# Mutational analysis of a minibinder against an SCCmec cassette protein

Target, a sequence from the SCCmec staphylococcal cassette region of isolate CMFT106: MRMCLSGSSFDDNLKHNIYFHPAEKRGYSFKPIEYIGLYKDKAIKAIGKVDKVIVTEINESSLSLKTVYPVGTELSIDEYEIVKNKIMVLGKEKWTNLLNEPHYYYLIEDFIETDYKKISKGGSMGVKYFNVNEILNRDCLTTEQIAKELCNKDWE

Starting minibinder, 66 residues: QDLKDMSPMELANVKQNMLDEYGDYFSAEQIAKIFNAFATNVVFEEGMELTPEELKAKYQAIEAAQ

Modelled complex:
């Protein structure tokens, strides 16, 4: 699970089942990850399973999508149009840079609410990676089961 | 990650996170000043956590170098 800051984007991330960051800037890279954890209010408040990762290309006024993860997969025609519409809505309503430069988009099956509380004194400032199987001492859990079990754990 | 290279969404998320994490220790005006100084000077490393004291010390070091 990758923990991502979401204090301002949380509702948009849940509504659209998506997370995103720039693709063509220094310090950005795609990494294959199984889960995204949305951090706000001193906790991971949602966890989502990553279904696919796409990148956008901007050619003048044209926006196109390319699947980058899993390798060798493509969006169906219907999935392509749904995802492109989500990006257009987010770019028109709030995040205009989505329409002007390439981004990676993590397409989430469904974000599930949880409450994995950070109890350490320090404020979290950067990305952090968690092994949910080690935290829960289990494997083969569904996203819903992970979300439920994380409510009973504290992040130190 | 360099804050100067972040998207508007990422910057908004960092600013709100600083308000949530440090709001009991600093005013919103002080946090805005710290955020602006960090936005041009700080690389956030993986797993970075700062106490309120460490946050202030890092801010003061940035201000002294200008």
């Amino acid at each position: 699970m990758r923990m991502c800051l979401s204090g301002s984007s949380f509702d948009d991330n849940l509504k659209h089942n998506i997370y995103f960051h720039p693709a063509e800037k220094r310090g950005y890279s795609f990494k294959p990850i199984e889960y995204i954890g949305l951090y706000k209010d001193k906790a991971i408040k949602a966890i989502g399973k990553v279904d696919k990762v796409i990148v956008t290309e901007i050619n003048e006024s044209s926006l196109s999508l390319k699947t980058v993860y899993p390798v060798g997969t493509e969006l169906s025609i219907d999935e392509y149009e749904i995802v492109k519409n989500k990006i257009m809505v987010l770019g028109k309503e709030k995040w205009t840079n989505l329409l002007n430069e390439p981004h990676y988009y993590y397409l989430i099956e469904d974000f599930i609410e949880t409450d994995y509380k950070k109890i350490s004194k320090g404020g979290s400032m950067g990305v952090k990676y968690f092994n949910v199987n080690e935290i829960l001492n289990r494997d083969c859990l569904t996203t819903e089961q992970i979300a439920k079990e994380l409510c009973n754990k504290d992040w130190e | 990650q360099d804050l100067k290279d972040m998207s508007p969404m990422e910057l908004a998320n960092v600013k709100q996170n600083m308000l949530d994490e440090y709001g009991d220790y600093f005013s919103a005006e002080q946090i805005a000043k710290i955020f602006n100084a960090f936005a041009t000077n700080v690389v956030f490393e993986e797993g970075m956590e700062l106490t309120p004291e460490e946050l202030k010390a890092k801010y003061q070091a940035i201000e002294a170098a200008q």

Helix 1 of the binder lies along target residues Leu5 to Ser9 and meets the target aromatics Phe20, Tyr28, Tyr39 and Trp95. A binder loop, Phe44 to Leu50, forms backbone hydrogen bonds with the target loop around Met125. All structures and outcomes here are computed predictions, and none has been tested by experiment.

## Helix 1 and its supporting contacts

N17T/Y22F changes binder Asn17, which contacts target Leu5 and hydrogen-bonds to the Ser124 backbone, and binder Tyr22, which rests against target Gly123 and Met125. Predicted binding shows a loss relative to the starting design, which remains the current lead. Both new residues touch only target Met125. Losing the asparagine hydrogen bond may contribute, but the two mutations are not separated.

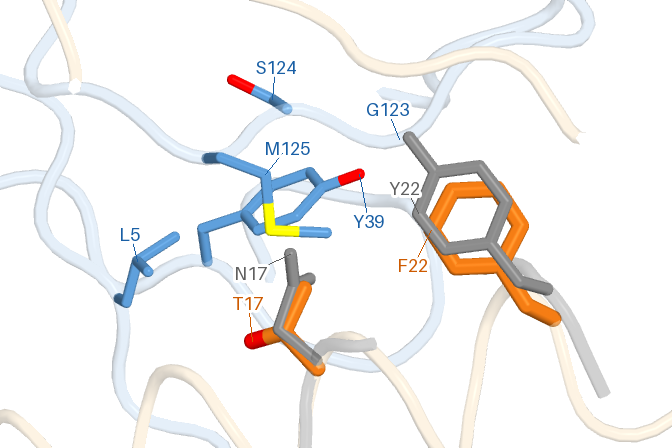
N17T/Y22F near target Leu5, Gly123, Ser124 and Met125, with old side chains gray, new ones orange and target residues blue. Dashes in these pictures mark polar contacts in a single prediction; the description keeps to bonds found in a majority of the models.

N13L replaces a binder asparagine that hydrogen-bonds to the backbone of target Leu5, Gly7, Ser8 and Ser9, and to the Ser9 side chain. In terms of predicted binding, it is a large step backward. No reliable binding mode emerges. Leucine is similar in size, but its side chain cannot form hydrogen bonds and probably leaves these target groups unsatisfied.

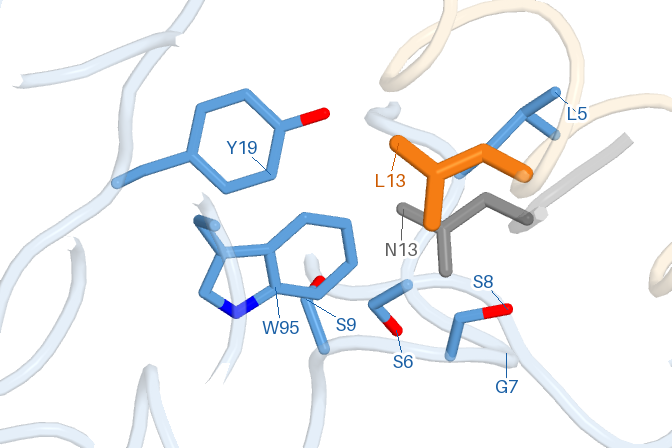
N13L with target Leu5 to Ser9, Tyr19 and Trp95.

M9V/N13V alters the same asparagine along with binder Met9, which lies against target Ser9, Tyr19, Phe20 and Trp95. The pair is predicted to destabilize the complex greatly. Again the binder cannot be placed with confidence. Given N13L, losing the amide may be explanation enough, and the effect of M9V remains unknown.

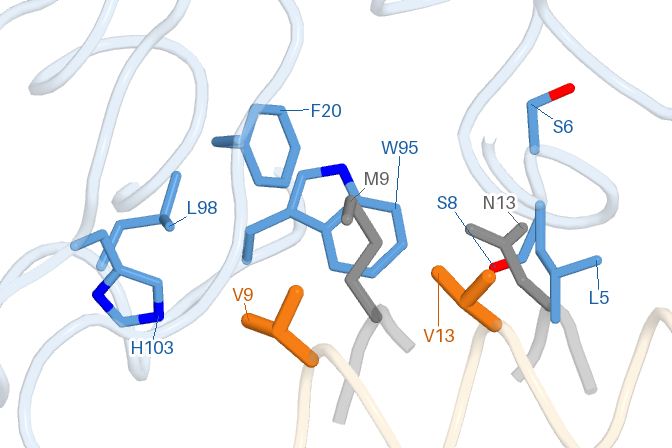
M9V/N13V with target Leu5, Ser8, Phe20 and Trp95.

M9H/F44I changes binder Met9 together with binder Phe44, which contacts target Met125. This variant is expected to bind more avidly than the starting design and becomes the current lead. Binder His9 keeps contact with target Phe20 and Trp95 and adds a hydrogen bond to the Phe20 backbone, while binder Ile44 still meets target Met125. A ring that both packs and hydrogen-bonds plausibly suits position 9, although neither mutation can be credited alone.

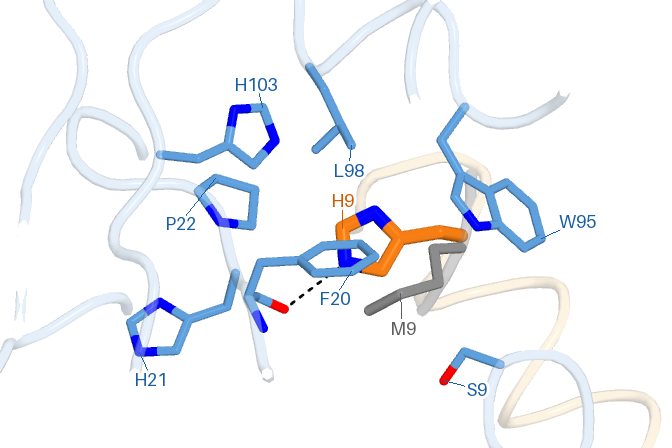
M9H with target Phe20, His21, Trp95 and His103.

## The N-terminal edge

L3M changes a binder loop residue that has no persistent target contact. Predicted binding goes up, and the mutation joins the current lead. The methionine makes no lasting contact either, so the interface does not explain the gain.

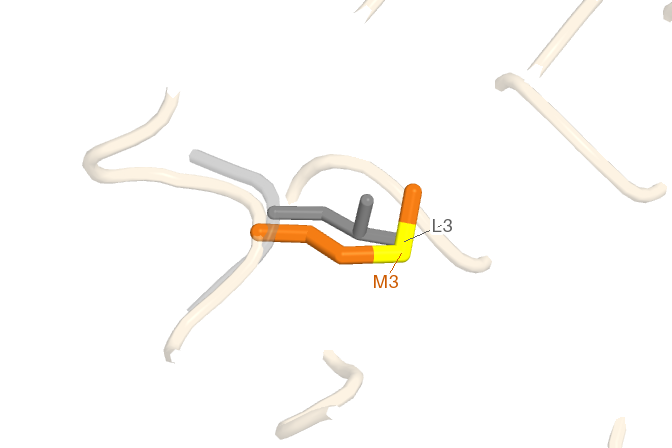
L3M, with no target residue near enough to draw.

M6D places a charge at binder Met6, which also lacks a stable target contact. All told, the variant is predicted to bind far more weakly. The aspartate does not engage the target. Binder His9 gains contacts, but binder Gln1 and Ser7 release target Tyr28 and Pro22, respectively. The methionine may help hold the binder's N-terminal loop in position.

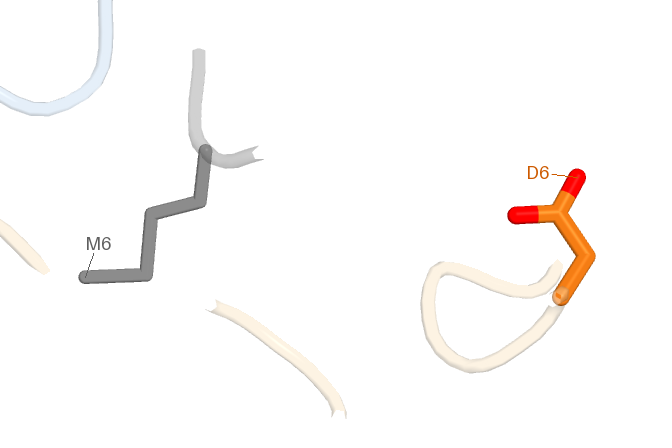
M6D, with the old binder overlaid on the new pose and no target residue near enough to draw.

E10W replaces binder Glu10, which touches target Pro22 and Tyr28 and hydrogen-bonds to the latter. The computed result is a large loss of binding relative to the current lead. Tryptophan retains the interactions with target Tyr28 but not Pro22, and binder Gln1 loses its hydrogen bond to target Tyr28. Packing around target Met125 also thins, suggesting that the bulky indole shifts how the binder sits.

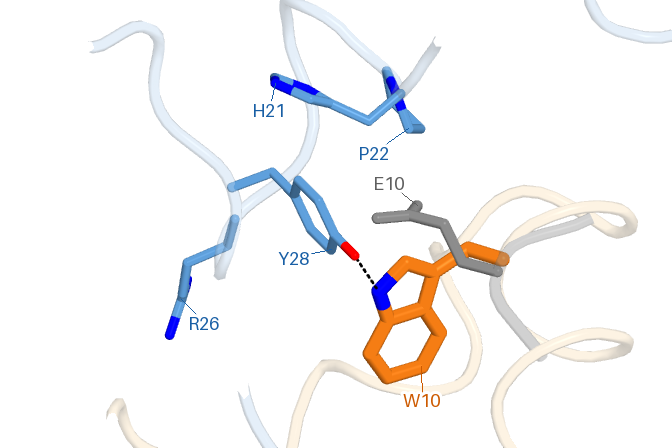
E10W with target His21, Pro22, Arg26 and Tyr28.

## The binder loops and the interface rim

L50Q changes binder Leu50, which leans on target Met125 and shares a backbone hydrogen bond with target Gly123. For predicted binding, it is neither a gain nor a loss, and it is not retained. The backbone bond survives, while binder residues 50 and 18 lose contact with target Met125. The main chain appears to matter more here than the side chain.

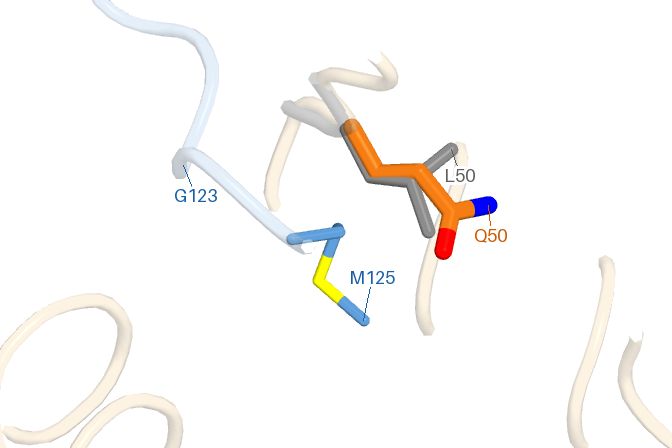
L50Q with target Gly123 and Met125.

D20H removes the negative charge of binder Asp20, which sits close to the like charge of target Asp41. The variant is expected to bind about as well as the current lead, which is kept. Histidine only grazes target Asp41 and Lys42. Any repulsion between the aspartates is probably a minor cost.

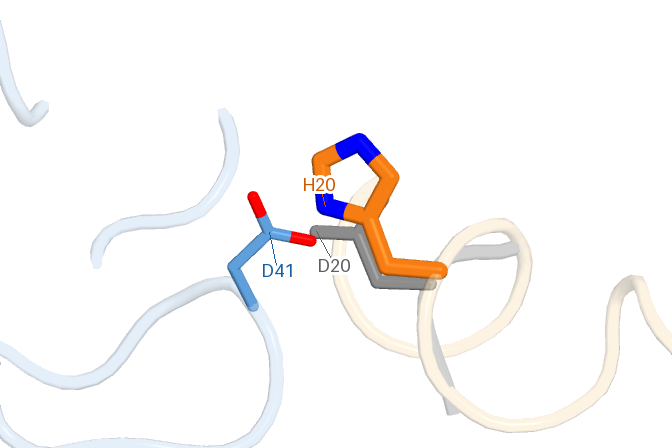
D20H beside target Asp41.

I44Q puts a polar amide where binder Ile44 contacts target Met125. The mutation strongly destabilizes the modelled complex. Glutamine scarcely reaches that methionine, and binder Gln1, Asn17 and Glu21 each lose an interaction. A hydrophobic partner for target Met125 likely helps seat the binder as a whole.

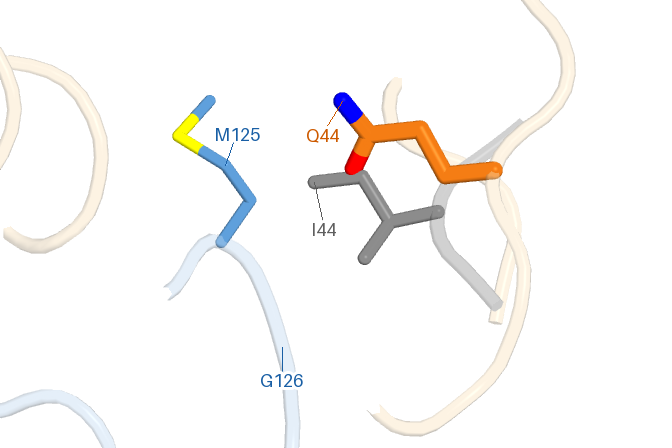
I44Q with target Met125 and Gly126.

M6Q puts a neutral polar residue at binder Met6, which has no regular partner on the target. Predicted binding goes down. Glutamine brushes target Tyr28, and binder Gln1 loses its hydrogen bond to that residue. Together with M6D, this suggests that the loop prefers a hydrophobic residue here and tolerates an amide better than a negative charge.

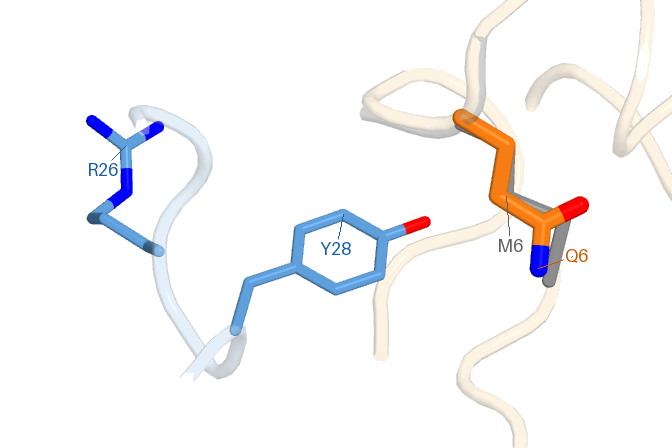
M6Q with target Arg26 and Tyr28.

I44P replaces the binder isoleucine lying against target Met125 with proline. Overall, the variant is predicted to bind more weakly. Proline makes only glancing contact with target Met125 and Gly126, and binder Glu21 loses its hydrogen bond to the target Ser124 backbone. As with I44Q, reduced hydrophobic packing is a likely cause, and proline may also constrain the loop.

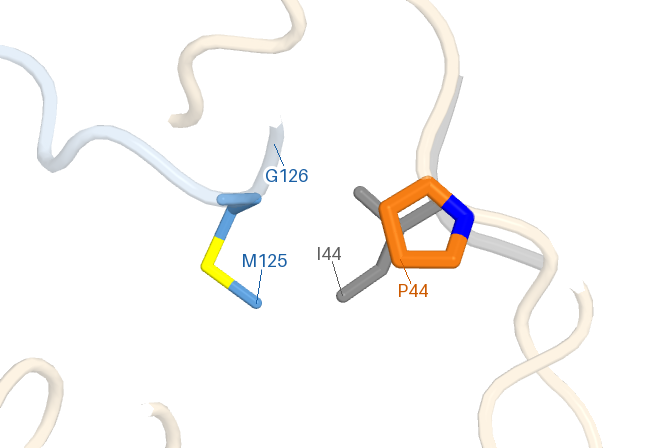
I44P with target Met125 and Gly126.

## Around target Tyr39 and the Gly123 loop

E21D shortens binder Glu21, which contacts target Tyr39 and Gly123 and hydrogen-bonds to Tyr39 and the Ser124 backbone. Predicted binding shows a gain, and E21D is carried into the current lead. Aspartate keeps the target Tyr39 and Gly123 interactions, but now rests against target Lys42 and bonds to its backbone instead. Binder Asn17 also switches its hydrogen bond from target Ser124 to Gly7. The shorter acid may let this end of helix 1 settle more favorably.

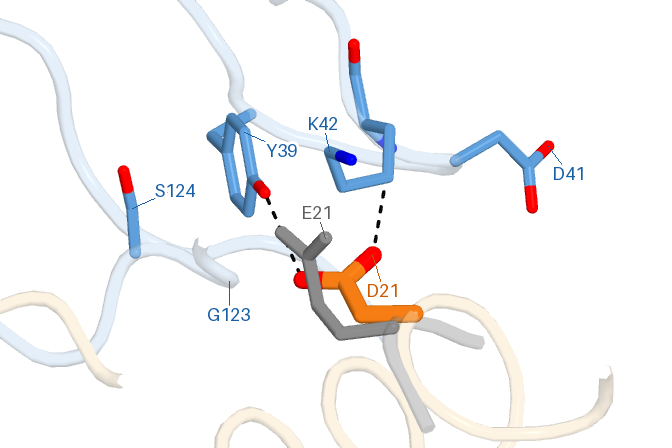
E21D with target Tyr39, Lys42, Gly123 and Ser124.

D20E lengthens binder Asp20, which in this lead touches the similarly charged target Asp41. In terms of modelled binding, it is neither better nor worse, and it is not adopted. Glutamate forms a salt bridge with target Lys40 and a hydrogen bond to the Asp41 backbone. However, the like charges stay close and binder Asp21 lets go of target Lys42, so gains and losses may cancel.

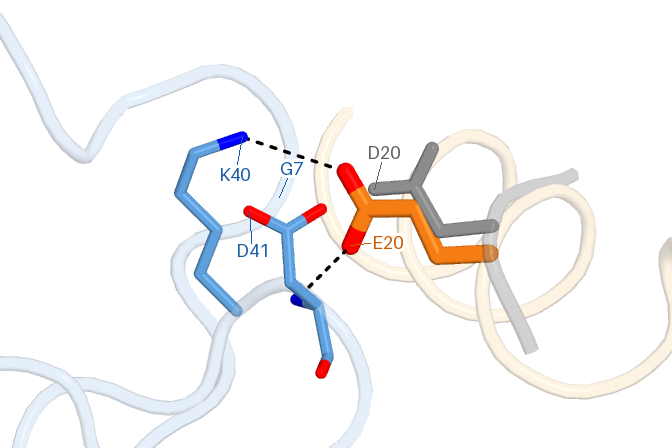
D20E with target Gly7, Lys40 and Asp41.

E45Y changes binder Glu45, which has only marginal contact with target Gly126. It leaves the predicted stability of the complex essentially unchanged, and the current lead stands. Tyrosine is just as peripheral, so this side chain probably contributes little.

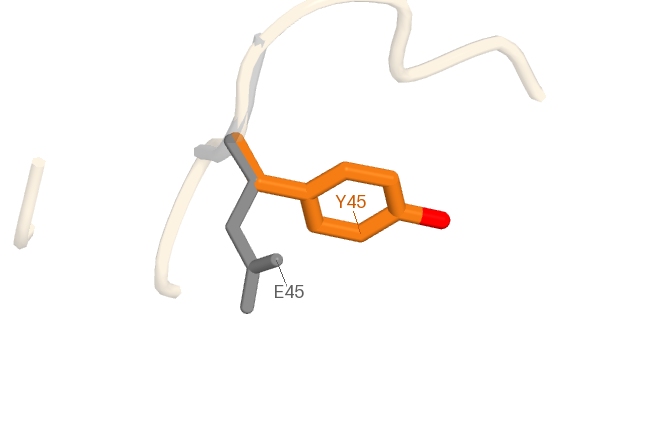
E45Y, with no target residue near enough to draw.

N17R replaces binder Asn17, now hydrogen-bonded to the target Gly7 backbone and touching target Tyr39. The variant is expected to bind far less avidly than the current lead. Arginine reaches target Leu5, Tyr39 and Ser124 and bonds to the Ser124 backbone, but the Gly7 bond disappears. Binder Gln16 and Asp21 also lose target Ser8 and Lys42, respectively. The long, charged side chain seems to make its contacts at its neighbors' expense.

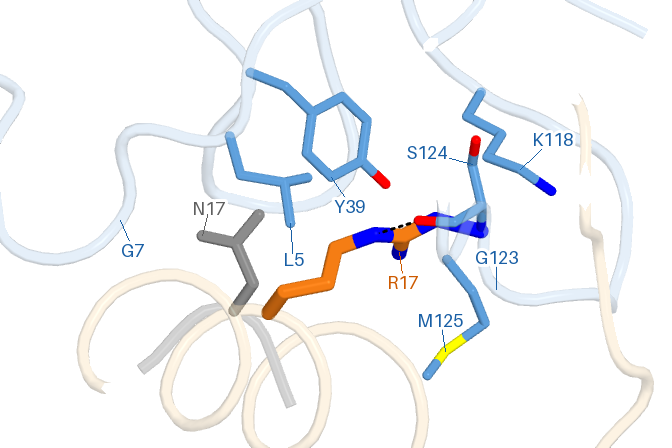
N17R with target Leu5, Gly7, Tyr39 and Ser124.

L50N changes binder Leu50, whose only contact in this lead is its backbone hydrogen bond with target Gly123. Predicted binding stays put, and leucine is kept. Asparagine preserves that bond, as glutamine does, which again points to a main-chain role.

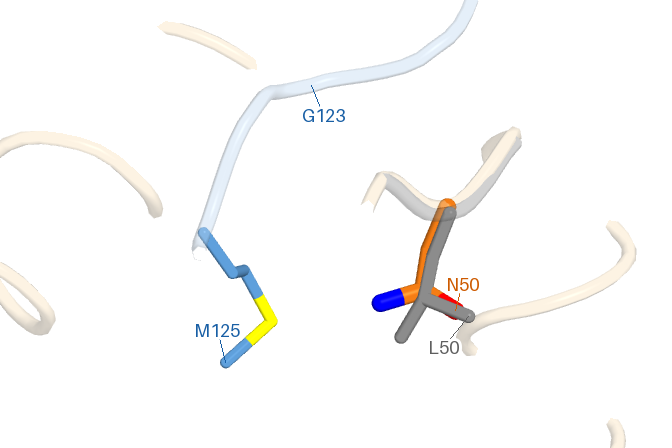
L50N with target Gly123 and Met125.

K15Y replaces binder Lys15, a helix 1 residue without consistent target contact. All told, the variant is predicted to bind much the same and is not carried forward. Tyrosine finds no stable partner either, which probably explains the indifference.

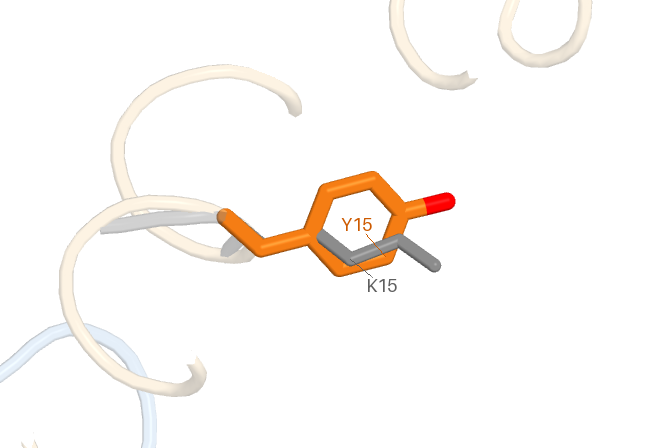
K15Y, with no target residue near enough to draw.

## The interface as a whole

The best design carries L3M/M9H/E21D/F44I and is predicted to bind far better than the starting design.

Its sequence is: QDMKDMSPHELANVKQNMLDDYGDYFSAEQIAKIFNAFATNVVIEEGMELTPEELKAKYQAIEAAQ

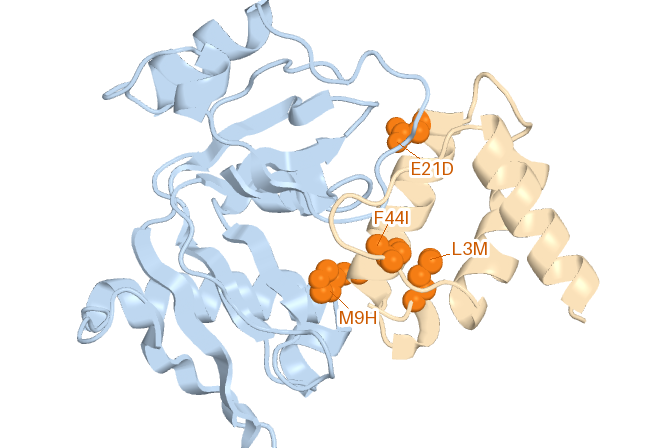
The final complex, with the target pale blue, the binder pale orange and side chains that differ from the start as orange spheres.

The predictions favor compact polar side chains on binder helix 1 that hydrogen-bond to the target backbone: Asn13 for target Leu5 to Ser9, Asn17 for target Gly7, and Asp21 for target Lys42, with a further bond to the target Tyr39 side chain. Binder Glu10 suits target Pro22 and Tyr28. Binder His9 fits against target Phe20 and Trp95, although its benefit is seen only together with F44I.

In the binder loops, the predictions favor a hydrophobic residue such as isoleucine at position 44 against target Met125, backbone pairing through positions 47, 48 and 50, and methionine at positions 3 and 6, where the benefit is probably indirect. Binder positions 15, 20, 45 and 50 tolerate the substitutions examined. The changes to avoid are aliphatic residues at 13, tryptophan at 10, arginine at 17, polar or acidic residues at 6, and glutamine or proline at 44.